# Tuning a nanobody against the helical face of PEPE_0673

The UPF0342 protein PEPE_0673, from Lactobacillaceae, posed a problem of mixed chemistry. Its helices placed greasy side chains among amides and charged groups, so a binder had to cover nonpolar surface without stranding polar atoms away from water.

Target sequence: MAVNIYDTANQMEQEIRQTSEYKSLQEAFAEVRKDEHASALYSKFQDVQSNLQQKQMNGEELTEEEIKNVHEIADQIEKVDLIKDLMDKERNMNQLFSDVSQIIVKPIQELYKN

Starting nanobody (VHH): QVQLQESGGGLVQAGGSLRLSCAVSGSTSSIYAMGWYRQAPGKQREFVASINNIGLKEYRDSVKGRFTISRDNAKNTVYLQMNSLKPEDTAVYYCNAELSGSYSSLGAQNYWGQGTQVTVSS

Predicted starting complex, target first:
Amino acid sequence: MAVNIYDTANQMEQEIRQTSEYKSLQEAFAEVRKDEHASALYSKFQDVQSNLQQKQMNGEELTEEEIKNVHEIADQIEKVDLIKDLMDKERNMNQLFSDVSQIIVKPIQELYKN
Amino acid sequence: QVQLQESGGGLVQAGGSLRLSCAVSGSTSSIYAMGWYRQAPGKQREFVASINNIGLKEYRDSVKGRFTISRDNAKNTVYLQMNSLKPEDTAVYYCNAELSGSYSSLGAQNYWGQGTQVTVSS
């Protein structure tokens, strides 16, 4: 029997949509989007994360203003349960993806073991 | 690549404290978050605590108020201070590094340490 790995990948995509991790994440996003304050704060968080990650990759230091902004955003997020719940669901989804990725890479990893 | 080395586990009486350390080496520039998970015999691995690259901390409800995660960027080390330990905290504790894209990235790779045993006797 011939193996069609792309059909399997498409099946996996459909099944991911049915996992409790995905459904919970979808619900958490919906709840944040209903709340204008949470939505705006989450958007600011995403911008801060993107900037921080770029600077980390470039070996750049944060400015004094950026450090202050990072602390302010973190303090605000600590008080918003909707965002903390969303972040919990994101972590669960990332863990699922990591577990699946480990299964997928195993055959290749085994070839490099001597 | 990222390598993680845990230390600080051991045997402790209920009510006691331990401090776990996780030294991080390798290509650390894209780490979004560092954290701790634990796994008791016969159970699934469960989340304990994390700290992300803006310092935001998250905890499993059952450890909130007893455990504190922190990091020392100069030493590339993440710590888990565990106070008021209970027998149900007995597990192998694993350090985790989550690499991600430019924001709350899904699809990020995860790196794991070898684990350190924590045993809490009654």

All structures and outcomes here were computed, and none was checked by experiment. Residues are numbered sequentially along each chain, not by an antibody scheme.

In the starting model, the binder's CDR2 set I54 against target F45, V70 and A74, while its CDR3 hydrogen-bonded to target N94 and S98. Each variant was made from the best design so far, called the template, and compared with it.

## The three loops and the surface around target Q49 and M87

The first variant combined L56→F in CDR2 with G107→W in CDR3. The leucine had rested against target I77, E78 and M87, and the glycine had grazed target F97. The pair underperformed the template by a wide margin in silico and was dropped. No reliable pose emerged, so there were no new contacts to read. Either larger ring may have crowded the interface, but their effects could not be separated.

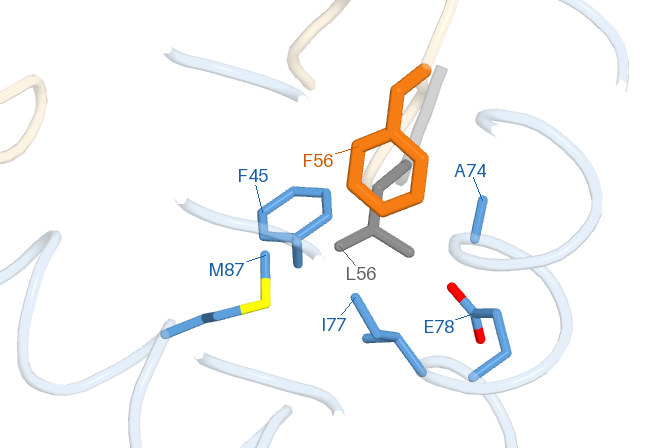
Binder change L56→F, with the old side chain in gray, the new one in orange, and target F45, A74, I77, E78 and M87 in blue. In every panel, a dashed line is a polar contact in that particular model; only those that persist from model to model count as bonds in the text.

Next came Y32→N in CDR1 together with L106→E in CDR3. The tyrosine had leaned on target Q49, whereas the leucine had no lasting partner. This variant underperformed in silico and was set aside. Binder N32 hydrogen-bonded to target Q49 and binder S29 gained contact with target M57, while the glutamate stayed unengaged. A small amide may have been a poor substitute for a broad ring, although the added charge could also have mattered.

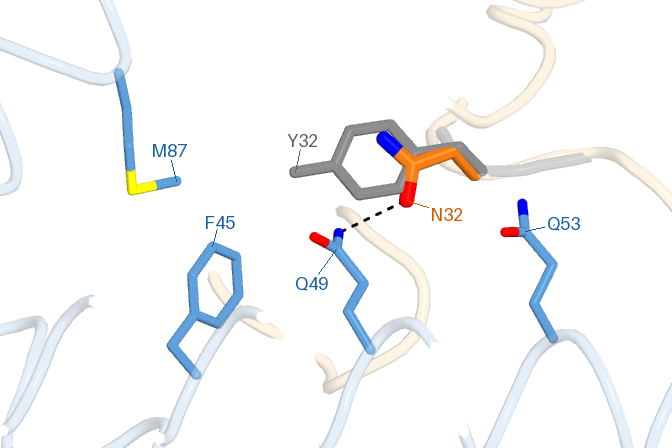
Binder change Y32→N with target F45, Q49, Q53 and M87.

L106→F alone put an aromatic ring in place of that unattached CDR3 leucine. In silico it ran about level with the template, which was retained. The phenylalanine only brushed target F97, probably burying too little surface to make a difference.

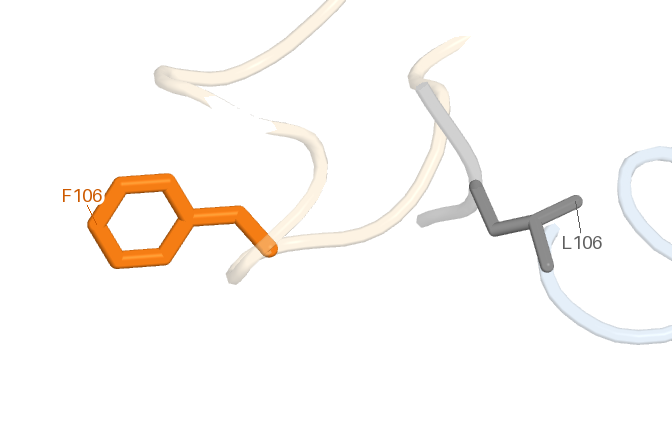
Binder change L106→F, with the old binder laid onto the new pose and no target residue near enough to draw.

Y32→H exchanged the tyrosine lying against target Q49 for a smaller, more polar ring. It underperformed in silico, so tyrosine stayed. The histidine both touched and hydrogen-bonded to target Q49, but binder N53 lost its own bond to that glutamine. The variant seemed to have traded one hydrogen bond for another while giving up ring surface.

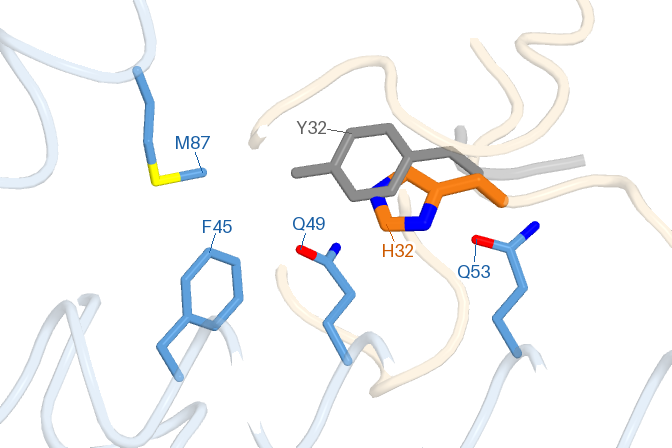
Binder change Y32→H beside target F45, Q49, Q53 and M87.

Another variant paired N52→T in CDR2 with S100→R in CDR3. The asparagine had lightly touched target F45, Q49 and M87, and the serine had just reached target Q53. The computed result was essentially unchanged, and neither change was kept. Threonine skimmed target Q49 and M87, and arginine skimmed target Q53, E90 and N94. The longer reach produced no steady salt bridge, which may explain the tie.

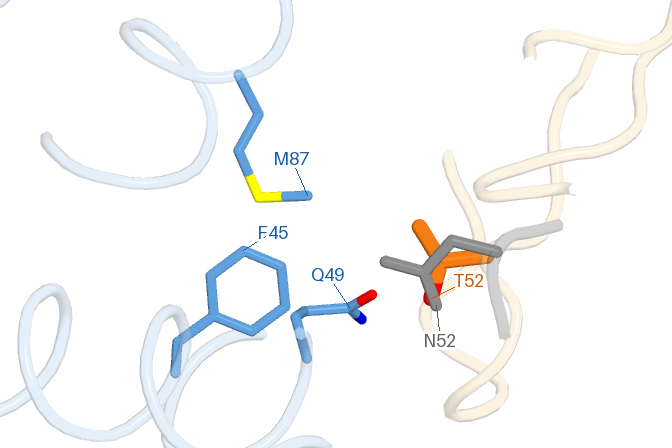
Binder change N52→T near target F45, Q49 and M87.

## CDR3 and the target helix bearing R91 and N94

S50→K in CDR2 was tried with L106→E in CDR3. The serine had been in faint contact with target R91, and the leucine had no regular contact. Together they underperformed in silico and were discarded. Neither new side chain engaged the target, although binder Y32 and W112 gained hydrogen bonds to target Q49 and S98, respectively. Lysine near the target's arginine may have been unfavorable, but the glutamate, present in an earlier setback too, was also a suspect.

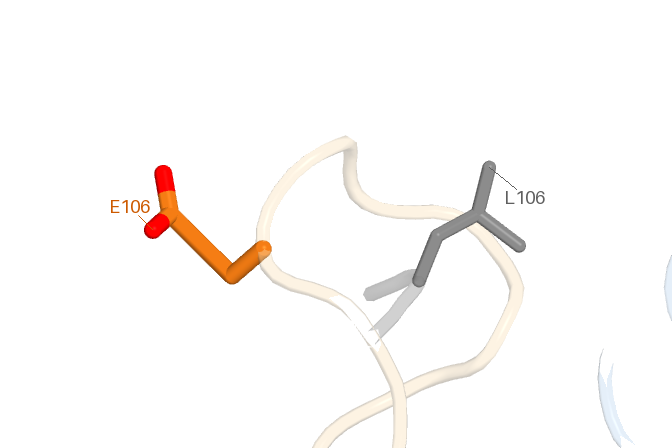
Binder change L106→E, with the old binder superimposed on the new pose and no target residue within drawing range.

S104→R placed a long, positive side chain at a CDR3 position that had no persistent contact with the target. The variant roughly matched the template in silico and was not adopted. The arginine made only glancing contact with target Q46 and presumably remained mostly in water.

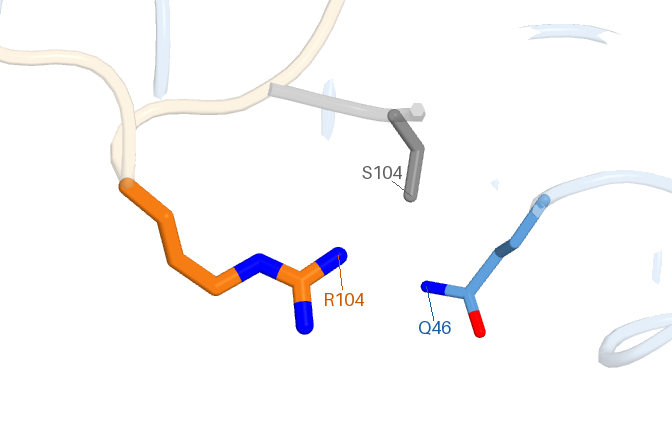
Binder change S104→R and target Q46, with the old binder laid onto the new pose.

A108→G removed the methyl group from a CDR3 residue that had grazed target N94 and F97. This variant outperformed in silico and became the template. The backbone of binder G108 hydrogen-bonded to target N94, while binder N53 lost its packing against target L52. Glycine allows close approaches and backbone angles that other residues resist, so it plausibly let the loop present its main chain to the target's amide.

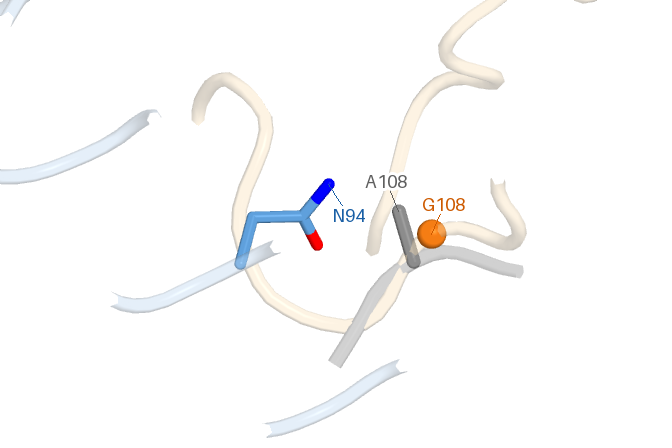
Binder change A108→G next to target N94.

On the template carrying G108, Q109→M altered the neighboring residue, which had no stable target contact. It underperformed badly in silico, and glutamine was retained. Methionine found no partner either, and binder Y32 lost the contact it had by then with target F45. The local contacts did not explain so large a drop.

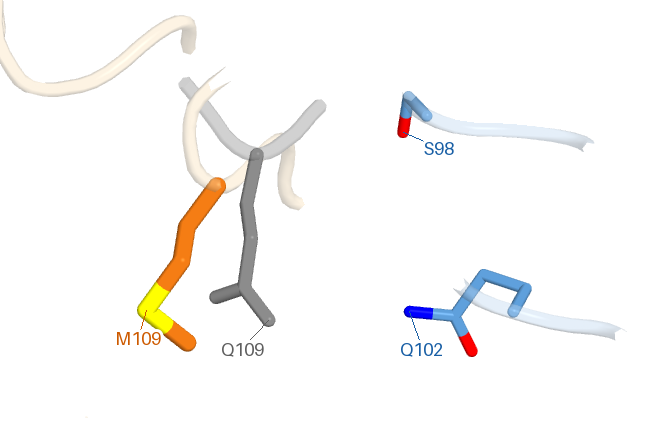
Binder change Q109→M with target S98 and Q102.

## CDR2, CDR1 and the helices facing them

E58→M removed a charge from CDR2. In the starting model this glutamate had formed a salt bridge with target R91 while sitting near the like-charged target D88, but in the current template it merely brushed target K84. Methionine outperformed it in silico and joined G108 in the template. The new side chain lay against target K84 and M87. A flexible, nonpolar chain probably suited the lysine's hydrocarbon stem and the target's methionine, and it would also have avoided repulsion from the nearby aspartate.

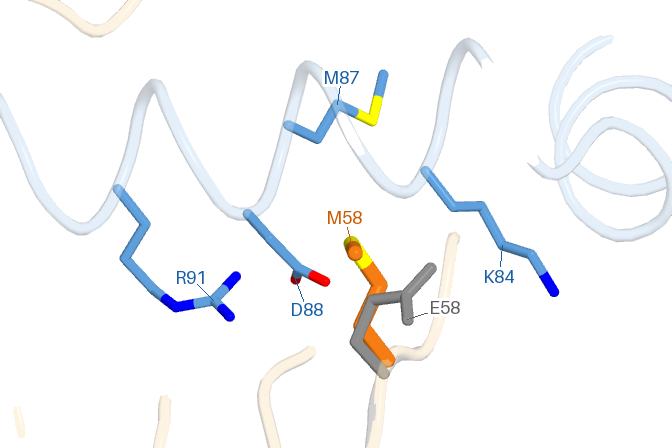
Binder change E58→M among target K84, M87, D88 and R91.

Y32→N was then tested alone, in a template where the tyrosine covered target F45 and Q49. The variant underperformed in silico and was not kept. Asparagine turned to target Q53, touching it and forming a hydrogen bond, in place of both earlier contacts. Taken with the histidine result, this suggested that the breadth of the tyrosine ring mattered more here than a new polar bond.

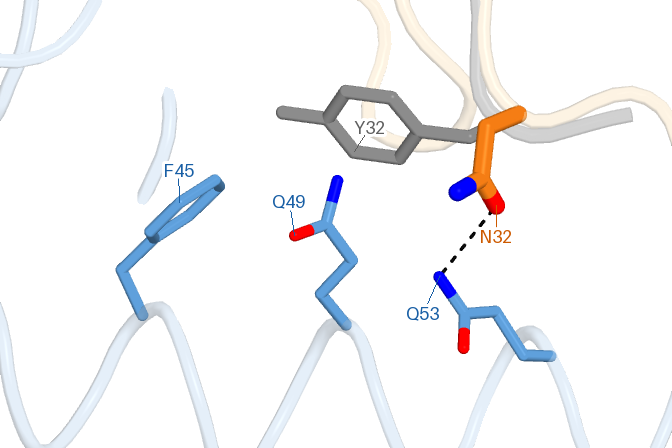
Binder change Y32→N with target F45, Q49 and Q53.

S29→F in CDR1 came with N52→S in CDR2. The serine's backbone had hydrogen-bonded to target Q56, and the asparagine had lightly touched target F45. In silico the pair underperformed severely, leaving the template as it was. Phenylalanine made no lasting contact, the new serine only grazed target Q49, and the pose shifted. Binder S30 now bonded to target Q56, and binder I31 met target Q53 and Q56. However, binder Y32 left target F45 and Q49, and framework Y37 lost a hydrogen bond to target Q95. The rearrangement apparently cost more than it returned, though either change could have caused it.

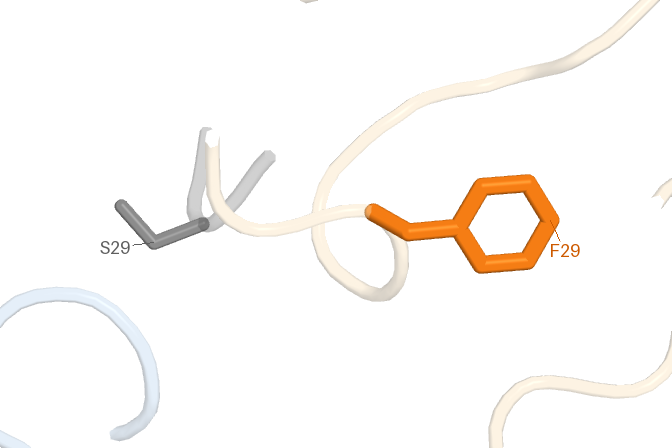
Binder change S29→F, with the old binder overlaid on the new pose and no target residue close enough to show.

## The polar contacts at target Q49, N94 and S98

N53→Y in CDR2 was combined with G108→V in CDR3. The asparagine had hydrogen-bonded to target Q49, and the glycine, in this template, only just touched target N94. This variant fell far short in silico and was rejected. Tyrosine lay against target L52 and bonded to its backbone, and valine pressed on target N94. Meanwhile, binder Y32 lost contact with target F45, and binder E98 lost its hydrogen bond to target N94. Added bulk may have displaced these neighbors, which would fit the earlier preference for glycine over alanine, but neither change was isolated.

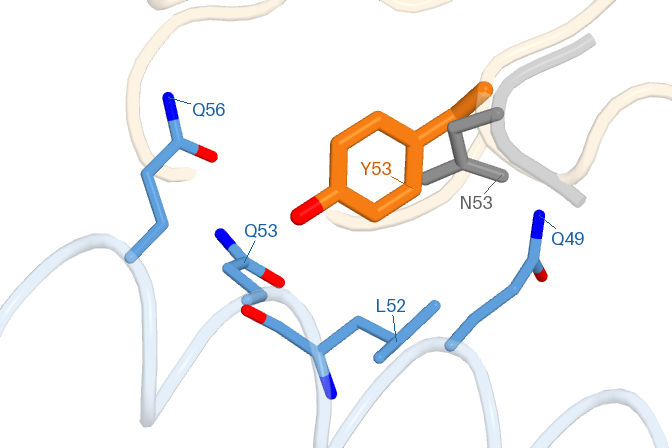
Binder change N53→Y beside target Q49, L52, Q53 and Q56.

S105→E and N110→Y both altered CDR3. The serine had skimmed target E90, while the asparagine had hydrogen-bonded to target Q95 and rested on target S98. The combination underperformed heavily in silico and went no further. Glutamate had no steady partner, and tyrosine sat against target N94 and S98 without the hydrogen bond. Three other links disappeared: binder Y32 to target F45, binder Y37 to target Q95, and binder M58 to target M87. Repulsion from target E90, a ring too large for its place, or both could have unsettled the interface.

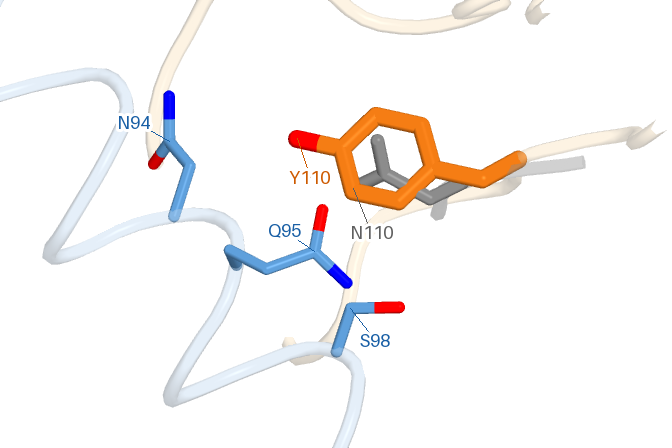
Binder change N110→Y with target N94, Q95 and S98.

L106→I and G107→F changed adjacent CDR3 residues. The leucine had by now come into light contact with target N94, to which the glycine's backbone hydrogen-bonded. The pair outperformed the template in silico, and both changes were carried forward. Isoleucine nestled against target E90 and M93 and bonded through its backbone to target N94, while phenylalanine met target F97. Binder S105, through its backbone, and binder N110 also gained hydrogen bonds to target N94.

The loop seemed to have covered a nonpolar patch while satisfying the amide beside it, although neither change could take the credit alone. Binder position 107 evidently had room for a ring in this setting, so the earlier tryptophan variant may have suffered from its larger ring, its different template or the accompanying L56→F.

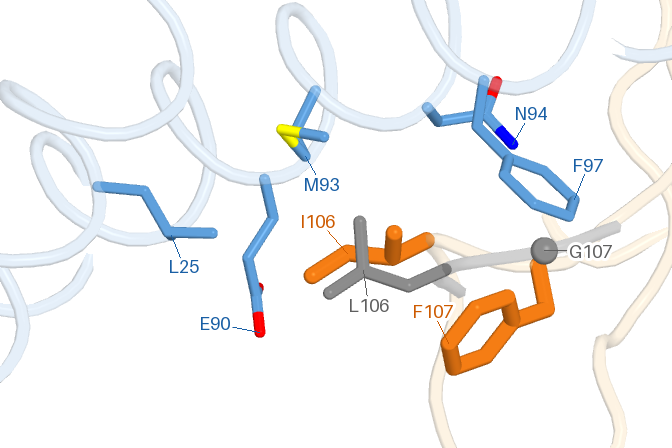
Binder changes L106→I and G107→F with target L25, E90, M93, N94 and F97.

N110→T shortened a CDR3 side chain that now hydrogen-bonded to target N94 and Q95 and lay against target S98. Threonine underperformed in silico, so asparagine remained. The new residue bonded only to target S98. Binder F107 gained contact with target M93, but binder Y37 lost its packing on target Q95, and target N94 lost both its contact with binder E98 and its bond to the backbone of binder S105. Asparagine's amide probably bridged neighboring polar groups in a way that neither threonine nor tyrosine could copy.

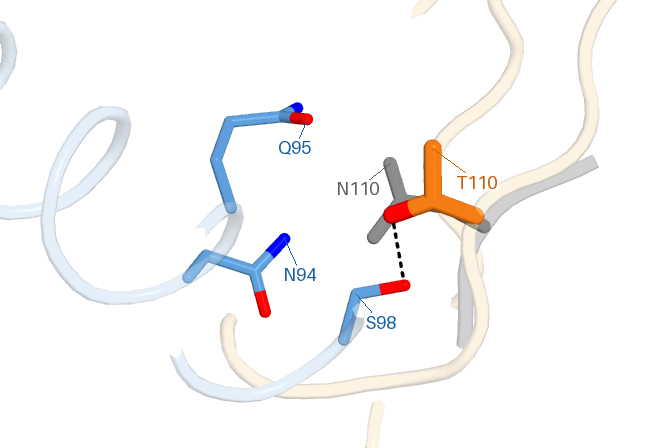
Binder change N110→T near target N94, Q95 and S98.

## The whole interface

The best design carried E58→M, L106→I, G107→F and A108→G. It outperformed the starting nanobody by a large margin in silico, and its interface was predicted with confidence.

Final sequence: QVQLQESGGGLVQAGGSLRLSCAVSGSTSSIYAMGWYRQAPGKQREFVASINNIGLKMYRDSVKGRFTISRDNAKNTVYLQMNSLKPEDTAVYYCNAELSGSYSSIFGQNYWGQGTQVTVSS

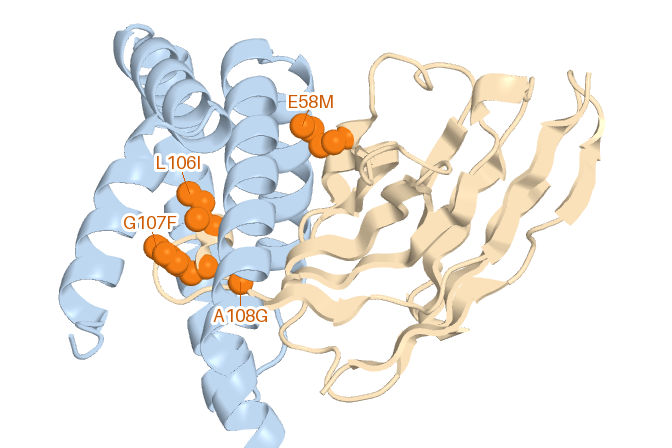
The whole final complex, with the target in pale blue, the binder in pale orange, and side chains that differ from the start as orange spheres.

The predictions favored a CDR3 that surrounded target N94 with hydrogen bonds, from the backbone at binder positions 105, 106 and 108 and from asparagine at 110, which also reached target Q95. Glycine was preferred at binder position 108. Beside this polar network, they favored the nonpolar binder pair I106 and F107 over target M93 and F97.

In CDR2, they favored uncharged methionine at 58 against target K84 and M87, alongside the binder's aliphatic I54 and L56 and the hydrogen bond from binder N53 to target Q49. In CDR1, they favored tyrosine at 32 spanning target F45 and Q49. Framework Y37 and W112 met target Q95, and framework F47 met target R91, though these three, like binder I54, were never varied.

The predictions argued against smaller polar residues at binder position 32 and against the replacements tried for binder Q109 and N110. Less directly, since the changes came in pairs, they discouraged extra bulk at binder positions 29, 53, 56 and 108. No variant that added a charge improved on its template, and new contacts were often a poor bargain when they displaced the binder's hold on target F45, Q49 or N94.